The target was a bacterial 6-O-methylguanine DNA methyltransferase.

Target sequence: MKNFRSLPNDQPKNTQDFYARVYDLVRLIPPGKVCTYGIIAEFLGAKSSSRMVGWALNCVIDRIDIPCHRVVNRNGDLTGKLHFAYPEQMKELLMSEHIQFIGESVDLQKHLWNPQEQDLIT

Starting minibinder: MKTLKEMYDELFELYLEGGFSKEFREKMDAAVEVYKKEMKEAGLVDIDDDDEEEVDDLFLEFLAEVFYLLRQEKKEYEAKKTGKPPNQ

Backbone model:
């Protein structure tokens, strides 16, 4: 089943390639689920970091066709909410997808999506 | 040497020139180090500089907040330039 995390030799060739892979992966996050900057970075390469994912998402601040609202930090915090038309919009989008919160953070035990653990059904 | 406000002002000038340049990214990285130092001195965080996850979390928060401020200030800057009376 599990194939493995992304192959060790499947690393981005340059910054533009890395950004494209971030966007492609974020598009795969299902509604009602979230992923973290760290998980995205780890999936895309051992030398990638959450900072690079943050830069990638910030570079496309007006691209609403990428579900950036489904990317949260390792604690489920909505650190990216200021990218949206208004700060509450990120939480509103997540709540419309039935995501539950513990305080101001996403309940990661219910809603975390890890691309390395995906199989053919999800 | 430089205060966080002075670094922010430099970031804003670079942002108006297009943003995302190598110089802009390097100044952002320098600014986050000053921010981290100030937060540690204020007792607001206890970050282990060797714990990359803690440092990255702080960076992500700082990045989002600075870009929010840069966007708001750019909107105000552009409104002042276009808000002049047409015949004045």
């Amino acid at each position: 089943m599990k194939n493995f995390r992304s192959l060790p030799n499947d690393q981005p060739k340059n910054t533009q390639d890395f950004y494209a892979r971030v966007y492609d992966l974020v598009r795969l996050i299902p509604p009602g689920k979230v992923c973290t900057y760290g998980i995205i970075a780890e999936f895309l390469g051992a030398k990638s970091s959450s900072r690079m994912v943050g830069w990638a998402l910030n570079c496309v601040i007006d691209r609403i066709d990428i579900p950036c609202h489904r990317v949260v930090n390792r604690n489920g915090d909505l650190t990216g909410k200021l990218h949206f038309a208004y700060p509450e919009q990120m939480k509103e989008l997540l709540m419309s997808e039935h995501i539950q919160f513990i305080g101001e953070s996403v309940d990661l035990q219910k809603h975390l999506w890890n691309p390395q653990e995906q199989d053919l059904i999800t | 040497m430089k205060t966080l406000k002075e670094m922010y002002d430099e970031l804003f000038e670079l942002y108006l020139e297009g943003g995302f340049s190598k110089e802009f990214r390097e100044k952002m990285d320098a600014a986050v180090e000053v921010y981290k130092k100030e937060m540690k001195e204020a007792g607001l965080v206890d970050i282990d500089d060797d714990d990359e996850e803690e440092v990255d979390d702080l960076f992500l928060e700082f990045l989002a907040e600075v870009f929010y401020l840069l966007r708001q200030e750019k909107k105000e800057y552009e409104a002042k330039k276009t808000g002049k009376p047409p015949n004045q």

All structures and effects on binding described here were computed by a prediction model, and none was measured in the lab.

The first variant carried M28L in the binder's helix 2, and predicted affinity was essentially unchanged. Methionine had rested against the target's W55, and leucine did the same, so either hydrophobic side chain seemed able to cover that part of the ring. The starting design remained the parent sequence, the running best on which each variant was built.

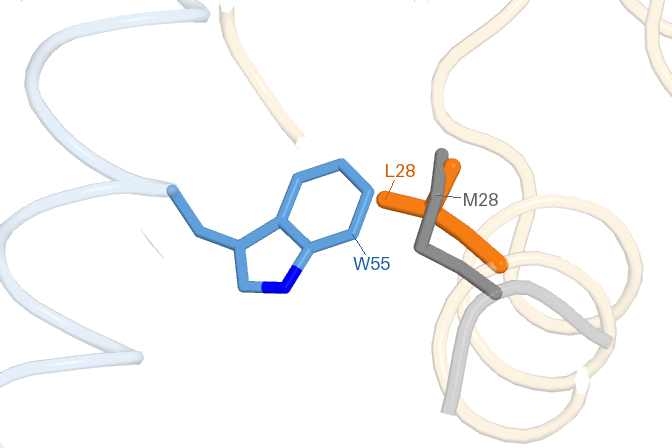
M28L beside target W55, with the old side chain in gray, the new one in orange and the target in blue. In every panel, a dashed line is a polar contact in that particular model; the text goes by what most predictions agree on, which may be fewer bonds.

Swapping D29N in helix 2 together with R71S in helix 3 made the modelled interface deteriorate sharply. D29 had formed a salt bridge with target R51, while R71 had hydrogen-bonded to target H83 and the backbone of L82. The variant could not be placed reliably on the target. Asparagine lacks the charge and serine lacks the reach, so either loss could have been responsible.

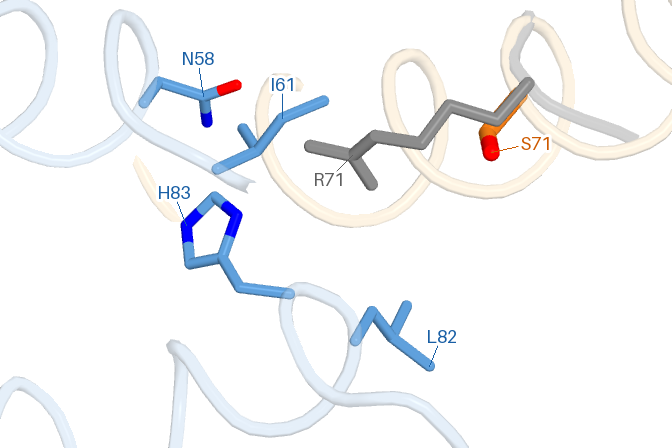
R71S near target N58, L82 and H83, with the variant laid onto the parent's pose.

E65L, in helix 3, was expected to enhance affinity. The glutamate had only grazed target L82, whereas leucine packed against it. A nonpolar side chain is probably a better neighbour for L82 than a carboxylate, which is costly to take out of water. L65 became part of the parent sequence.

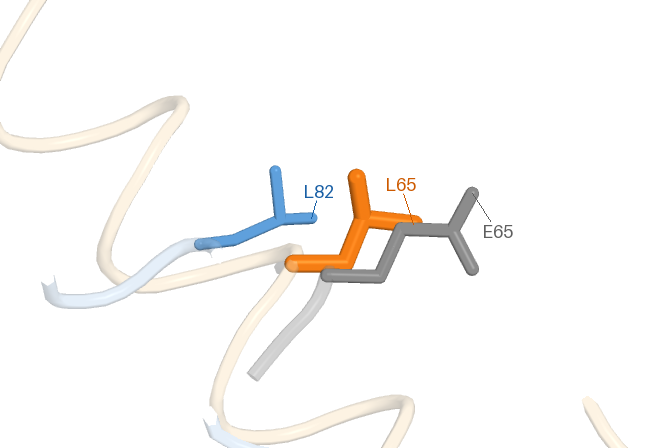
E65L next to target L82.

With F59R and E61H, both in helix 3, predicted affinity fell steeply. F59 had lain against target R51 and W55, and E61 against target T79, but no dependable binding arrangement emerged after the swaps. An arginine at 59 would put a positive charge beside R51 and remove an aromatic partner for W55. That was a plausible cause, though it could not be separated from E61H.

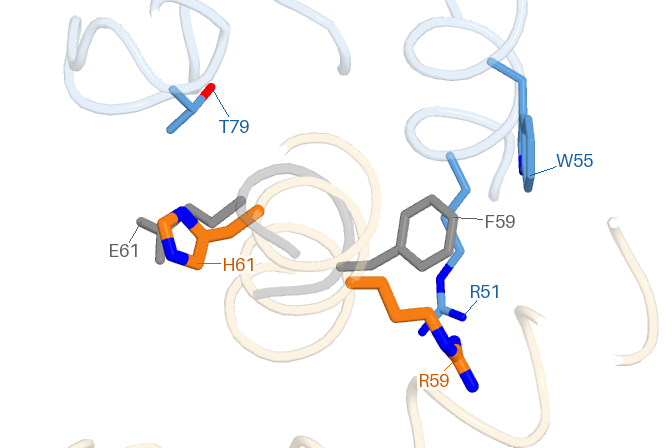
F59R and E61H with target R51, W55 and T79, the variant overlaid on the parent's pose.

The helix 3 pair L63Y and L65V was expected to reduce affinity. L63 had sat against target G54 and W55; tyrosine kept W55 but met R51 in place of G54. The shorter valine at 65 hardly reached target L82, giving up the packing that leucine had supplied. Either change may have mattered, and both leucines stayed.

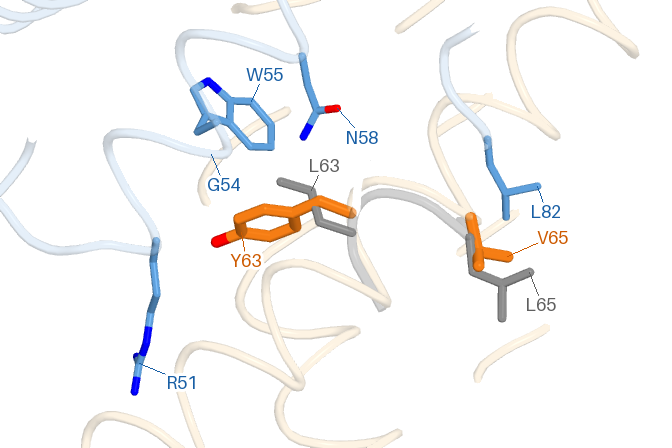
L63Y and L65V among target R51, G54, W55, N58 and L82.

Combining E54R with F59L in helix 3 caused a large deterioration of the modelled interface. Binder E54 had been only at the fringe of target R74, while F59 had covered target R51 and W55. The variant's placement was too uncertain to read new contacts. Loss of the ring and repulsion between the new arginine and R74 were both reasonable suspects.

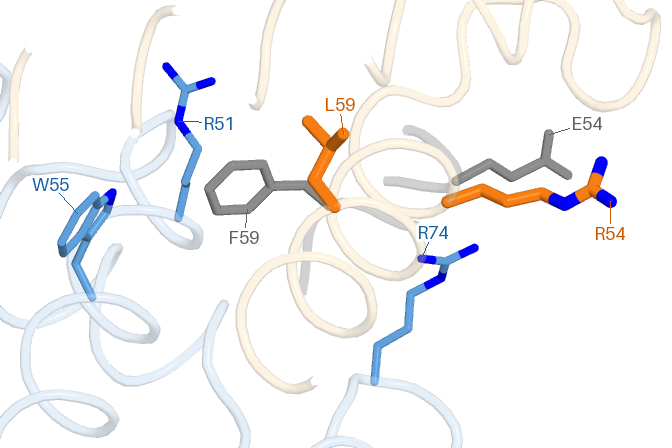
E54R and F59L with target R51, W55 and R74.

G19K, in the loop before helix 2, came with F67L in helix 3, and the modelled interface improved. Neither glycine nor lysine at 19 held a steady target contact. F67 had touched target W55 and N58, and leucine retained only N58. The binder also lost packing between L60 and target S50, and between A64 and target H83. These contacts did not explain the gain, and neither swap could be credited alone. Both entered the parent sequence.

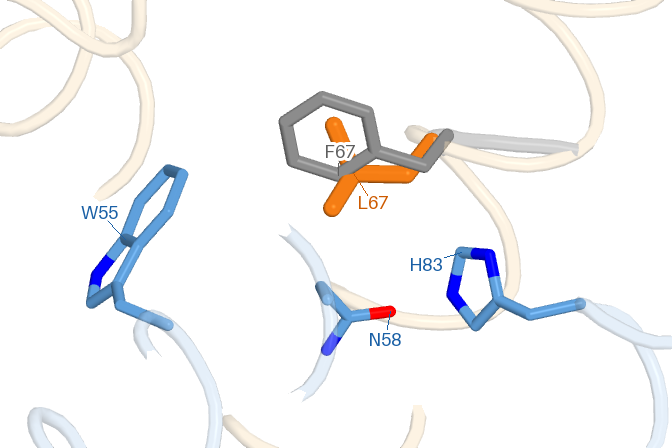
F67L near target W55, N58 and H83.

E53Q with L63I, both in helix 3, was expected to reduce affinity greatly. Glutamine still lay against target R74 but could not keep the salt bridge. Isoleucine left target G54 and W55 and merely brushed N58 and H83, although binder A64 regained its contact with H83. The missing charge may have hurt, as may the poorer fit of a beta-branched side chain in this helix.

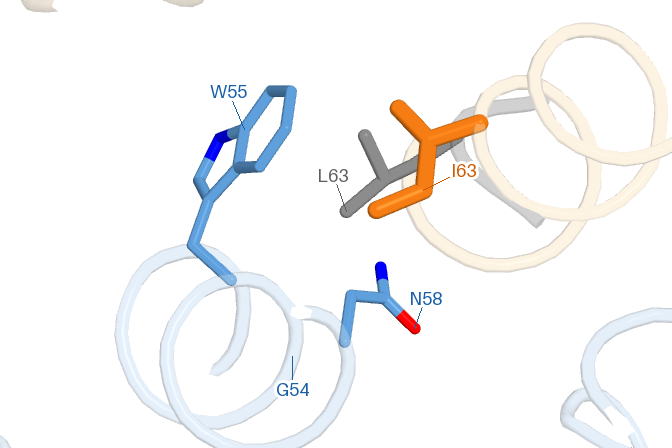
L63I beside target G54, W55 and N58.

The variant with V55W and Y68L in helix 3 had a much poorer modelled interface. Binder position 55 stayed at the edge of target R51, and position 68 still packed against target L82. The visible loss was elsewhere, between binder L63 and target G54. The changes in bulk may have shifted the helix, but the contacts gave little account of so large a drop.

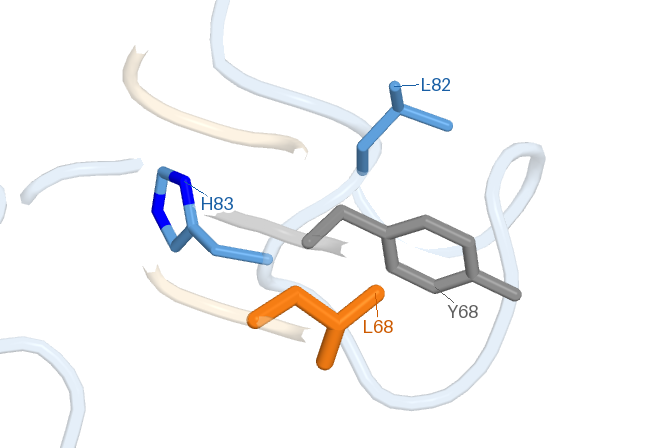
Y68L alongside target L82 and H83.

On its own, E53F lowered predicted affinity by a wide margin. Glutamate had both packed against target R74 and paired with its charge. Phenylalanine did neither, making a backbone hydrogen bond to target S50 instead, and binder L63 came away from target G54. This single swap suggested that the acid at 53 helped seat the helix, in keeping with the variant that contained E53Q.

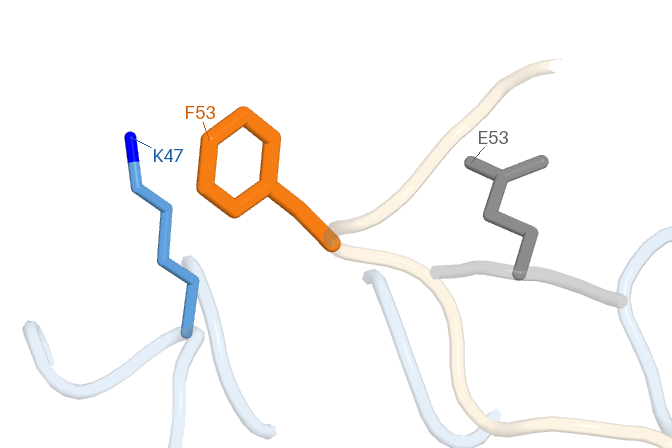
E53F near target K47, with the old binder laid onto the new pose.

L63F left predicted affinity about where it was. Phenylalanine kept target G54 and W55 and extended to N58 and H83. Elsewhere, binder E33 gained a salt bridge with target R51, and A64 met target H83. There was apparently room for the ring, but the extra contacts brought no net benefit, and the parent sequence kept leucine.

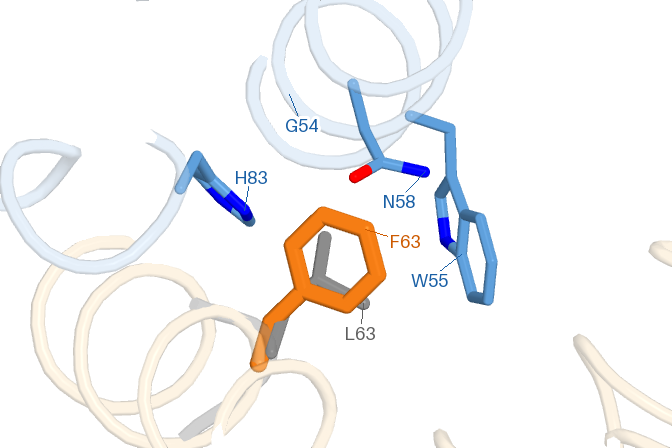
L63F among target G54, W55, N58 and H83.

The loop swap F20D made no appreciable difference to predicted affinity. Phenylalanine had leaned on target W55 and C59, whereas aspartate lay against target Y19 and hydrogen-bonded to it. The new polar contact seemed roughly to repay the lost hydrophobic one. The parent sequence was left as it stood.

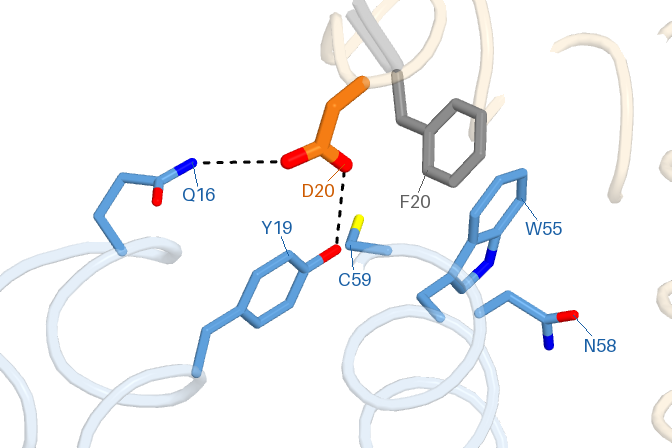
F20D with target Q16, Y19, W55, N58 and C59.

When F20D was paired with E54A in helix 3, the modelled interface improved. D20 again exchanged the packing on target W55 and C59 for a hydrogen bond to Y19, and binder position 54 remained marginal to target R74. Since F20D alone had been neutral in the same parent sequence, the gain pointed to E54A, by itself or in combination. Alanine favors helices and might have eased charge crowding in this acidic stretch, though the contacts showed no cause. Both swaps were carried forward.

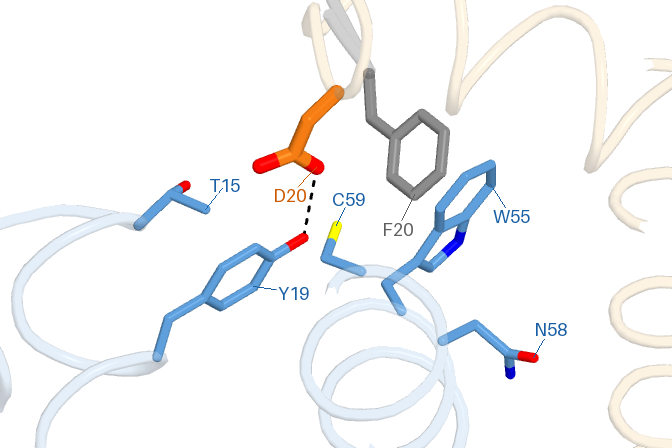
F20D with target T15, Y19, W55, N58 and C59.

L63F was tried on this updated parent sequence, and predicted affinity again held level. The ring added target N58 and H83 to leucine's contacts with G54 and W55, while binder Y68 lost touch with target L82. Phenylalanine was thus tolerated in both backgrounds without offering an advantage, and L63 was retained.

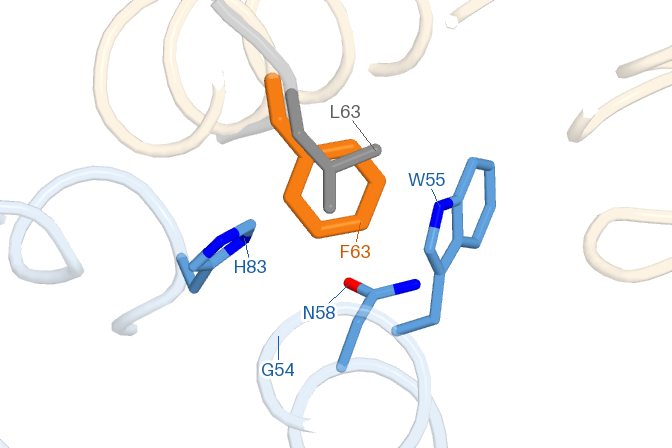
L63F beside target G54, W55, N58 and H83.

F24Q, in helix 2, was expected to enhance affinity. Both phenylalanine and glutamine packed against target W55, so the contacts did not reveal why. One possibility is that a flexible, polar side chain suited a partly exposed spot beside the tryptophan better than a rigid ring. Q24 joined the parent sequence.

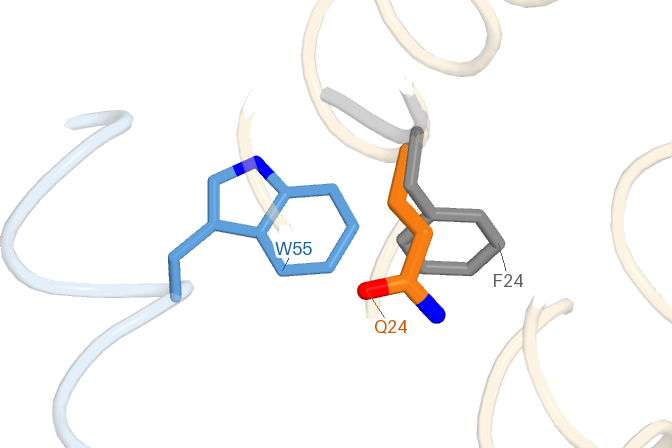
F24Q next to target W55.

With F59Q, the modelled interface deteriorated severely. Glutamine stayed against target R51 and hydrogen-bonded to it, but lost W55. The salt bridge from binder D56 to R51 also went, as did the packing of A64 and L67 on target H83. New hydrogen bonds from binder E53 and D57 to target R74 and N75, respectively, and a contact between L63 and R51 did not compensate. The phenyl ring probably mattered because it could lie against the arginine and the tryptophan at once.

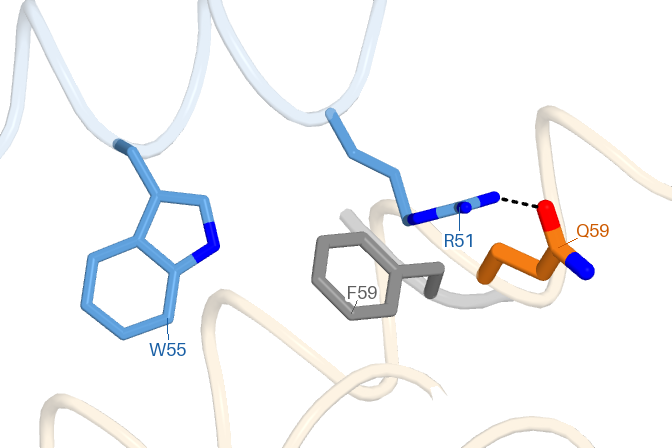
F59Q with target R51 and W55.

L67Q raised predicted affinity. In the parent sequence at that point, leucine touched target W55, N58 and H83. Glutamine gave up W55, kept the others and added a hydrogen bond to N58, plausibly because one amide is a natural partner for another. Binder K19 also gained a salt bridge with target D62, and D20 reached target C59, while Y68 moved off target L82. Some of the benefit may therefore have arisen in the loop. Q67 was kept.

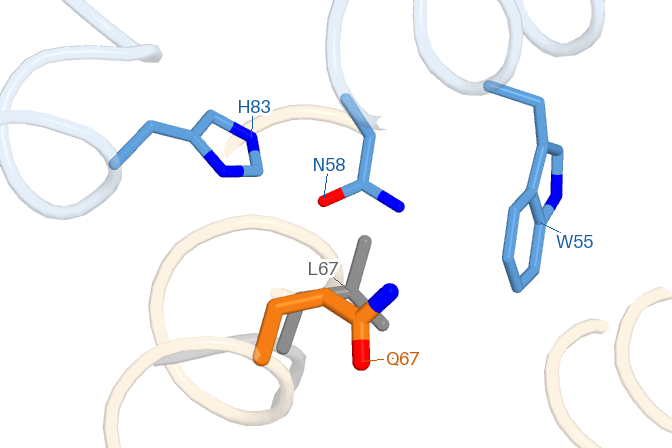
L67Q among target W55, N58 and H83.

F59I was expected to reduce affinity drastically. Where phenylalanine had spanned target R51 and W55, isoleucine left the binder without any trustworthy placement. Hydrophobicity alone was apparently insufficient here. A need for a broad, flat ring would fit this result and F59Q, as well as the paired variants containing F59R and F59L.

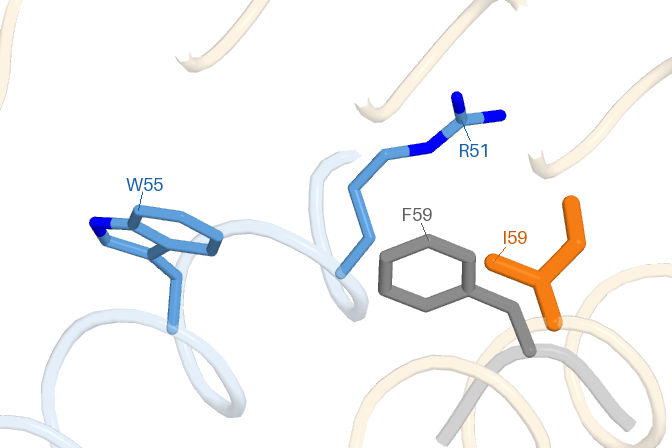
F59I with target R51 and W55.

The best design overall was the variant that introduced L67Q. Relative to the start it carried G19K, F20D, F24Q, E54A, E65L and F67Q, and its interface was predicted with confidence and ranked far higher.

Final sequence: MKTLKEMYDELFELYLEGKDSKEQREKMDAAVEVYKKEMKEAGLVDIDDDDEEAVDDLFLEFLALVQYLLRQEKKEYEAKKTGKPPNQ

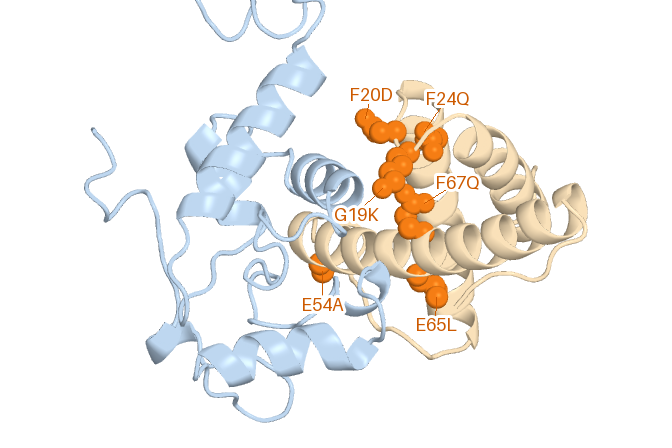
The whole final complex, with the target in pale blue, the binder in pale orange and side chains that differ from the start as orange spheres.

Taken together, the predictions favored a nonpolar centre over target G54 and W55, surrounded by matched polar contacts. The clearest requirement was phenylalanine at binder position 59, against R51 and W55. Leucine or phenylalanine served at 63, and methionine or leucine at 28. Farther along helix 3, the preference was for leucine at 65 against target L82 and glutamine at 67 to hydrogen-bond with target N58. Aromatics were not needed everywhere around W55: glutamine did better at 24 and 67, and the final loop used D20 and K19 to reach target Y19 and D62.

The favored designs also met the target's arginines with acids, placing binder E53 and D57 at R74, and D29 and D56 at R51, while binder R71 hydrogen-bonded to the backbone of target L82. Of these, only E53 was tested alone. The predictions argued most directly against replacing F59 or exchanging the acid at 53 for a ring. Less certainly, because the swaps came in pairs, they argued against neutralizing D29, shortening R71 or L65, and putting isoleucine or tyrosine at 63.